# Mutating an antibody Fv against a plasmid maintenance system killer

The binder covers a largely acidic surface of the plasmid maintenance system killer from Acetobacteraceae, formed by the N-terminal stretch, a neighboring helix, and strands joined by a loop near the C-terminus.

Target sequence: MEIDSIAHKGLRRFFETGNAKGLVGDINRLRKMLAFIDAAGSLEELSVPPNYGLHPLTGDRAGTWSMTVTKNWRLTFRVSEAGALLDMTLEDYHGS

Starting Fv: VH: QVQLVQSGAEVKKPGASVKVSCKASGYTVDDSQINWVRQAPGQGLEWMGEIKFENDKTYYDEKFQGRVTMTRDTSISTAYMELSRLRSDDTAVYYCARRPGRKSSAFLYWGQGTTVTVSS VL: DIQMTQSPSFLSASVGDRVTITCRASQSISNKLAWYQQKPEKAPKRLIYKASTLQSGVPSRFSGSGSGTEFTLTISSLQPEDFATYYCQQYDSRPWTFGQGTKLEIK

Predicted starting complex, target first:
């Protein structure tokens, strides 16, 4: 699937150049996740690896999808009608 | 969803200039770009140039170098294409188009087109 | 600049036919090739990118193949709604260039 837009500046730099400055968490896993997303043909394919934990968010986050990078970090994005991934970002899952 | 909405049709005389706008919505534009592609009546598609939102960098096709200026206003997510010293063979539909992400330059999202007619 | 040459320029076929359109690049573009469908008075619609990857929502009767300099778009069973003009586009290097188009007419 095409990664259309990346809202997070550090993630954008990492995706473009491989430079992980300013990113936290498991960088090697993030690299593998992005490569997998780039190669996948559909959300259905993205859901196959259980350890990535792909699921839709609910409530006021409806329309956003989440994948697990680490215990404390999620990769989130929306999907356009054309099937491309929008506004991809890293979110701190640390609630309280 | 992702939308590119262009300004309305224009009628110009030879020698004038035209400025077409393209407003982007439905996504974060920071890392985005807008390309301009035109199509003369009954003819094929012709790439004119690209502008990047992040740094205002432009790339123009040699055919339009010196007559085309592409600009953007990030505060309103809008790109502009200005073509000067218009000739009758500049009569065409002008599209803005956007490639997804940074690894592909194949256009996924297109504006509705702006008809520019150049006649005396 | 990379020149893109499409063949044929015009094609007339019947519903149910298998249709093949070819596109040749003047130099290798690896797999950096897209196919567009354009209907009258509408913007182009991307069908295929990376030479063979089908755009989401595009019917599976469309397929693309090739790499390097030779590429094909195939419609396996032509439908009435496939009447359109088809363009290839290279995106290996600027300037981005299109083939001249193939107008597909349904008999």
């Amino acid at each position: 699937m095409e990664i259309d837009s990346i809202a997070h500046k550090g993630l954008r730099r990492f995706f473009e150049t491989g430079n992980a400055k300013g990113l936290v968490g498991d960088i090697n896993r993030l690299r593998k996740m992005l490569a997998f997303i780039d190669a996948a043909g559909s959300l259905e394919e993205l859901s196959v690896p259980p350890n990535y934990g792909l699921h839709p968010l609910t409530g006021d986050r409806a329309g956003t999808w989440s994948m697990t990078v680490t215990k404390n970090w999620r990769l989130t994005f929306r999907v356009s009608e054309a099937g491309a991934l929008l506004d991809m970002t890293l979110e701190d899952y640390h609630g309280s | 969803q992702v939308q590119l909405v262009q300004s309305g049709a224009e009628v110009k005389k030879p020698g004038a200039s035209v400025k077409v706008s393209c407003k982007a919505s439905g996504y974060t534009v920071d890392d985005s770009q807008i390309n301009w592609v035109r199509q003369a009546p009954g003819q094929g598609l012709e790439w004119m140039g690209e502008i990047k939102f992040e740094n205002d960098k432009t790339y123009y096709d040699e055919k339009f170098q010196g007559r085309v200026t592409m600009t953007r206003d990030t505060s309103i997510s809008t790109a502009y294409m200005e073509l000067s010293r218009l000739r009758s063979d500049d009569t065409a539909v002008y599209y803005c188009a956007r490639r997804p992400g940074r690894k592909s330059s194949a256009f996924l999202y297109w504006g509705q087109g702006t008809t520019v007619t150049v006649s005396s | 600049d990379i020149q893109m040459t499409q063949s044929p320029s015009f094609l007339s076929a019947s519903v149910g036919d298998r249709v093949t359109i070819t596109c040749r690049a003047s130099q290798s573009i690896s797999n950096k090739l897209a196919w567009y469908q354009q209907k009258p008075e509408k913007a182009p619609k991307r069908l295929i990118y990376k030479a063979s990857t089908l755009q989401s929502g595009v019917p599976s009767r469309f397929s693309g193949s090739g790499s390097g300099t030779e590429f094909t778009l195939t419609i396996s069973s032509l439908q009435p709604e496939d009447f359109a003009t088809y363009y290839c586009q290279q995106y290996d290097s600027r300037p981005w260039t299109f083939g001249q188009g193939t107008k597909l007419e349904i008999k």

Every structure here, and every gain, loss or tie, is computed rather than measured. HC and LC mark the binder's heavy and light chains, each numbered sequentially. Each candidate is made from the best design so far, the template, which changes only when a candidate beats it.

## HC K103P

Does HC K103P weaken the interaction with the target?

Result: No, the predicted interaction is essentially unaffected. Lysine and proline both only graze target F15. HC G101 loses its backbone hydrogen bond to target D4, but HC R102 gains one to target I3 and packs against I6 and F15, perhaps compensating.

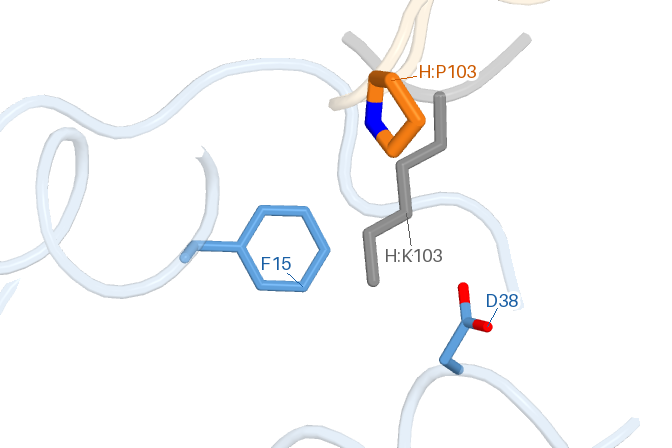
HC K103P near target F15 and D38, with the old side chain gray, the new one orange and target residues blue. Each close-up shows one of several predicted models, with close polar atoms joined by dashes; the text counts only contacts that most of the models share.

## HC G26P+T28I

Does HC G26P+T28I undermine what the template does well?

Result: No, it is predicted to keep pace. Hydrogen bonds disappear between HC G26 and target R78, HC T28 and target D87, and HC Y109 and target S80. The contacts do not explain why this costs so little.

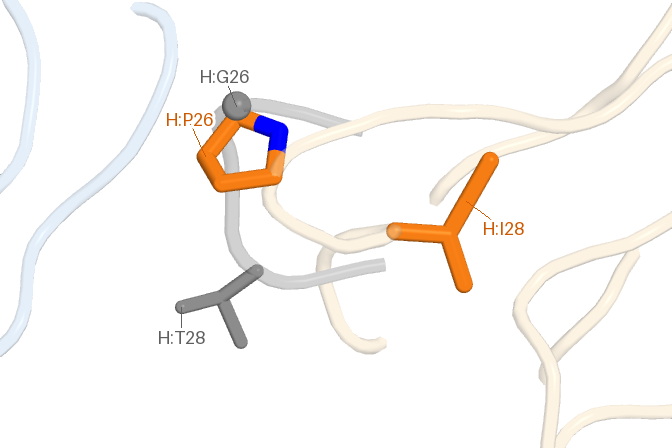
HC G26P+T28I, with the old binder laid onto the new pose and no target residue close enough to draw.

## HC P100H

Is HC P100H bad news for binding?

Result: Yes, very bad news in the prediction. The proline, in CDR-H3, rests against target E2 and D4, and with histidine the binder cannot be placed reliably. Proline's compact shape or rigid backbone may be needed here.

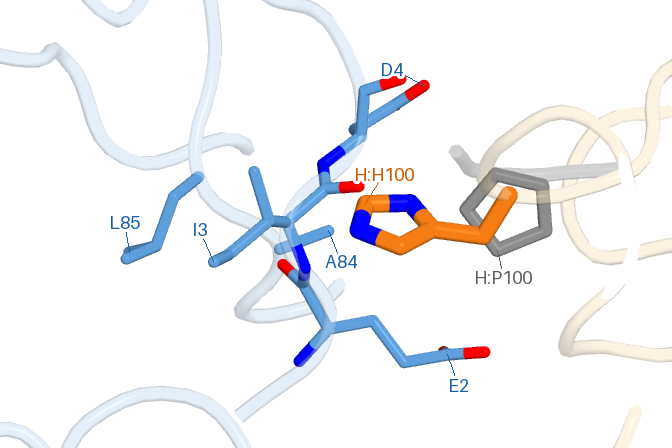
HC P100H laid onto the template's pose, near target E2, I3 and D4.

## HC Y27N

Does HC Y27N leave the target bound more firmly?

Result: No, about as firmly in the model. Tyrosine only brushes target R78, L86 and D87. Asparagine hydrogen-bonds to D87 while HC T28 loses a bond to it, which looks like an even trade. HC R102 also gains packing against target R12.

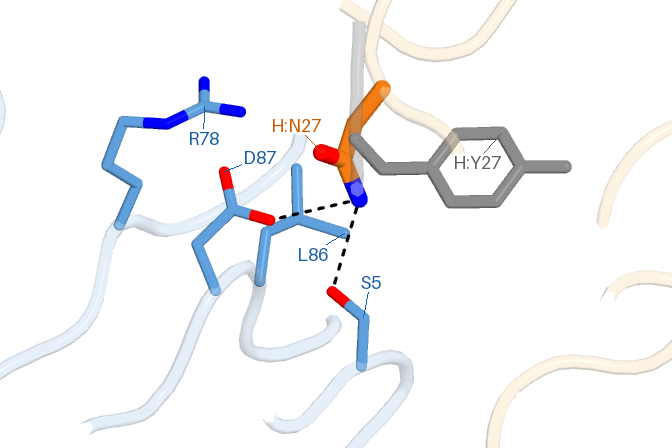
HC Y27N near target S5, R78, L86 and D87.

## HC G101V

Does HC G101V weaken the interaction?

Result: No, the predicted interaction tightens, and this candidate becomes the template. Valine keeps glycine's backbone hydrogen bond to target D4 and adds packing against target I3, D4, S5, I6, R12 and F15. It probably fills space between the N-terminal stretch and the helix. HC R102 exchanges its salt bridge to target E16 for contact with F15.

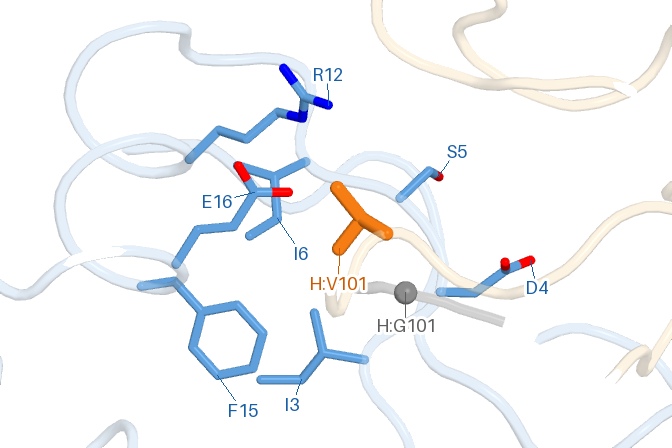
HC G101V among target I3, D4, S5, I6, R12, F15 and E16.

## HC P100W + LC K50V

Does HC P100W + LC K50V undermine the template's strengths?

Result: Yes, predicted binding suffers severely. HC P100 lies against target E2 and D4, and LC K50 skims target D38, but the mutant has no dependable pose. The earlier histidine result points to the lost proline, though neither mutation is isolated here.

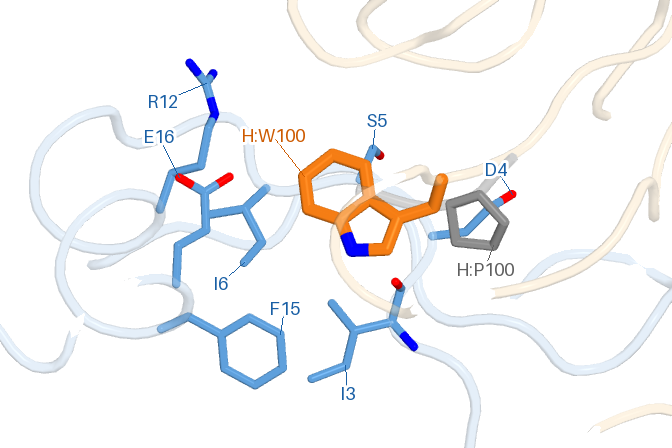
HC P100W near target I3, D4, I6, R12 and F15.

## HC P100H

Is HC P100H bad news with HC V101 beside it?

Result: Yes, predicted binding is far worse. Proline's packing against target E2 and D4 again gives way to an uncertain pose, so the valine does not rescue histidine.

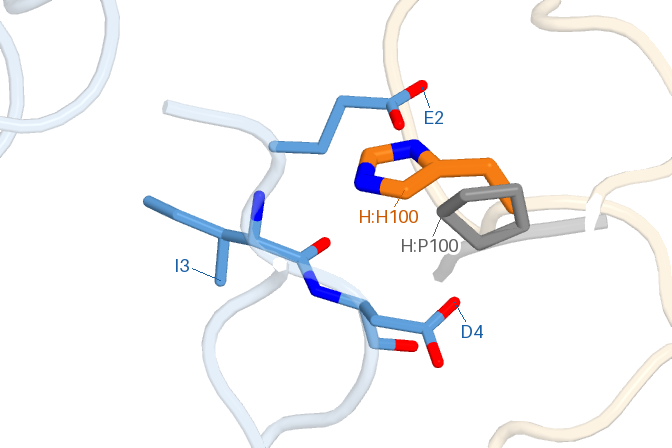
HC P100H near target E2, I3 and D4.

## HC D31Y

Is the target held more firmly with HC D31Y?

Result: Yes, more firmly by prediction, making this the new template. The CDR-H1 aspartate forms a salt bridge with target R12, whereas tyrosine lies along target A7, H8, K9 and R12. Its broad ring may offer more than the charge pair does. HC K52 also gains a salt bridge to target E16, while HC Y109 loses its hydrogen bond to target D4.

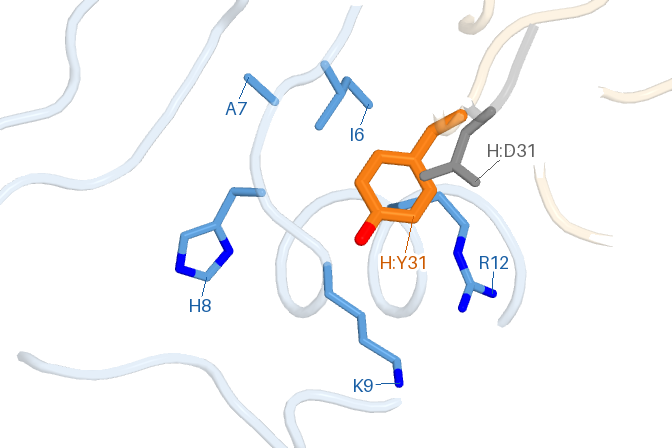
HC D31Y beside target I6, A7, H8, K9 and R12.

## HC V101G+K103P

Does HC V101G+K103P weaken the interaction?

Result: Yes, it weakens the modelled interaction. Glycine retains the backbone bond to target D4 but loses valine's bond to I3 and its packing against D4, S5 and I6. Proline gives up lysine's contact with target D38. Either mutation could contribute.

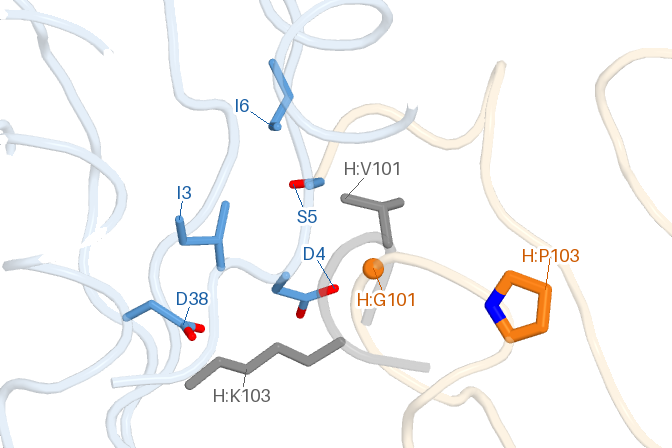
HC V101G+K103P near target I3, D4, S5, I6 and D38.

## HC V101G

Does HC V101G alone undermine the template?

Result: Yes, predicted binding falls. Extra hydrogen bonds to target D4 appear, but valine's packing against D4, S5 and I6 goes, as do CDR-H1 contacts with target S5, A7 and H8. The valine may help seat both loops.

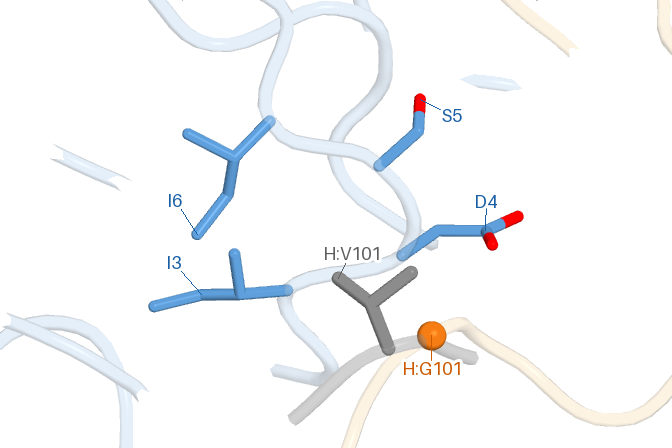
HC V101G beside target I3, D4, S5 and I6.

## HC P100Y

Does HC P100Y spell bad news for binding?

Result: Yes, the predicted loss is large. Proline touches target E2 in this template, and tyrosine leaves the binder's position unresolved. A larger, more flexible residue again seems unsuitable.

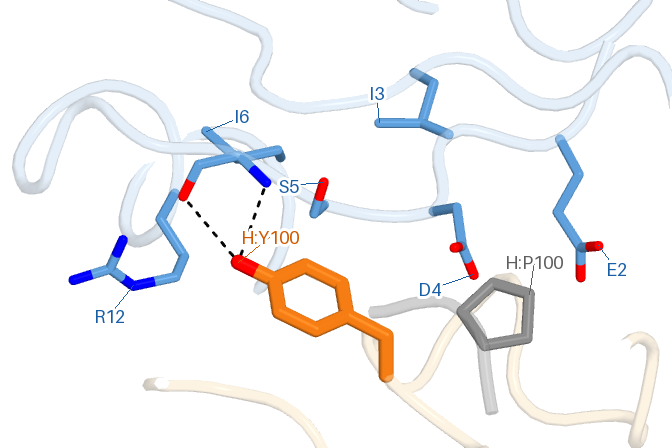
HC P100Y near target E2, I3, D4, S5, I6 and R12.

## HC K103R + LC K32N

Does HC K103R + LC K32N give a firmer hold on the target?

Result: Yes, the computed hold is firmer, and both mutations join the template. Lysine at HC 103 only packs against target D38, while arginine forms a salt bridge with it, plausibly through its longer reach. LC 32 makes no lasting contact before or after, but its contribution cannot be excluded.

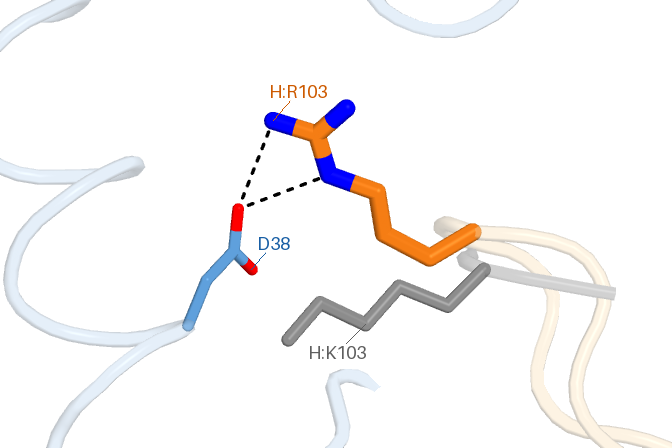
HC K103R beside target D38.

## HC Y31D+P100L

Does HC Y31D+P100L weaken the interaction?

Result: Yes, the predicted interaction weakens greatly, and no trustworthy pose emerges. The candidate removes both the tyrosine spanning target I6 to K9 and R12, and the proline against target E2. Earlier candidates suggest both matter, so leucine cannot take all the blame.

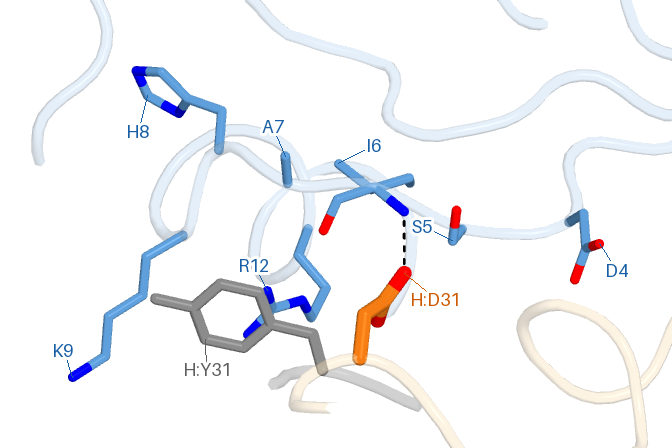
HC Y31D near target I6, A7, H8, K9 and R12.

## HC I34M+S104K

Does HC I34M+S104K undermine what the template achieves?

Result: No, it is predicted to build on it, and both mutations are kept. Neither position touches the target steadily, before or after. HC V101 gains packing against target I3, R12 and E16 while leaving S5, and HC R102 stops packing against target D38. The benefit may be indirect, and the contacts do not reveal which mutation supplies it.

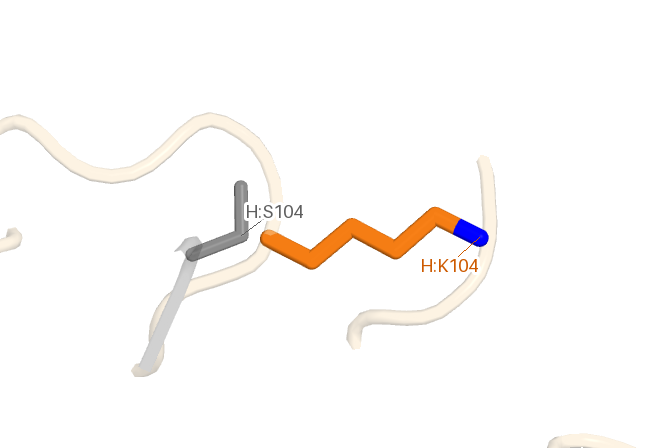
HC S104K, with no target residue close enough to draw.

## HC R98Y+P100R

Is HC R98Y+P100R bad news for the binder?

Result: Yes, predicted binding drops sharply, with no reliable placement. In the template, HC R98 forms a salt bridge with target D4, and HC P100 sits against target E2 and D4. An arginine at HC 100 apparently cannot replace them, despite the acidic neighbors.

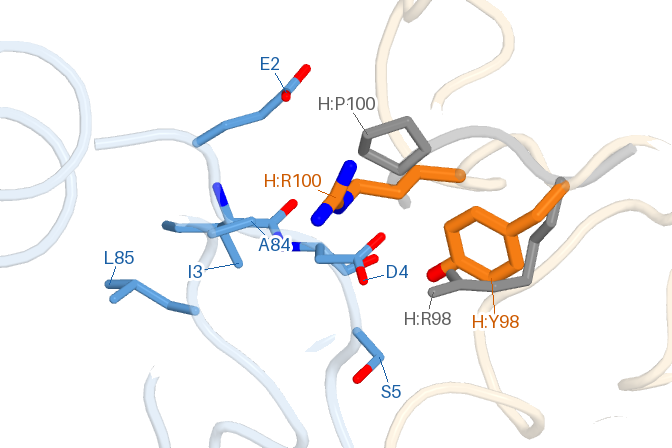
HC R98Y+P100R laid onto the template's pose, near target E2, I3, D4 and S5.

## LC S56R

Does LC S56R leave the target more firmly bound?

Result: No, about as firmly in the prediction, so the template stands. Serine scarcely reaches target A82 and G83, whereas arginine packs against both. Neither offers it a charged partner, which may explain the tie.

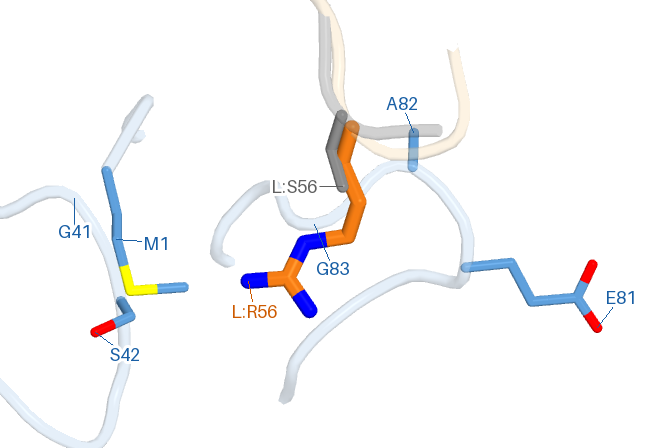
LC S56R near target E81, A82 and G83.

## The final design

The best design carries HC D31Y+I34M+G101V+K103R+S104K and LC K32N. It is predicted to bind far better than the start, with a confidently modelled interface.

Final Fv: VH: QVQLVQSGAEVKKPGASVKVSCKASGYTVDYSQMNWVRQAPGQGLEWMGEIKFENDKTYYDEKFQGRVTMTRDTSISTAYMELSRLRSDDTAVYYCARRPVRRKSAFLYWGQGTTVTVSS VL: DIQMTQSPSFLSASVGDRVTITCRASQSISNNLAWYQQKPEKAPKRLIYKASTLQSGVPSRFSGSGSGTEFTLTISSLQPEDFATYYCQQYDSRPWTFGQGTKLEIK

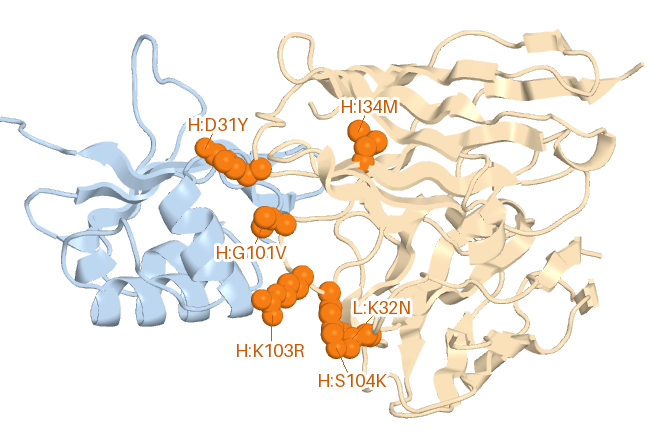
The whole final complex, with the target pale blue, the binder pale orange and side chains that differ from the start as orange spheres.

## What this target wants from a binder

The predictions favor a CDR-H3 fitted closely to the target's N-terminal stretch. That means proline at HC 100 against target E2 and D4, and a compact hydrophobic valine at HC 101, bonded to D4's backbone and packed toward the helix. At HC 31 they favor an aromatic tyrosine across target A7 to K9 and R12.

Complementary charges surround this core in the final model: HC R98 pairs with target D4, LC R46 with target E2, and HC E54 with target K9 and R12. An arginine near target D38 also appears useful, although the final salt bridge comes from HC R102 rather than HC R103. HC R103, M34 and K104 and LC N32 arrive in pairs, so their individual value is unknown.

HC 26 to 28 and LC 56 tolerate the mutations tried without predicted gain. The predictions argue against glycine at HC 101, aspartate at HC 31 and, above all, replacing HC P100 with a larger residue.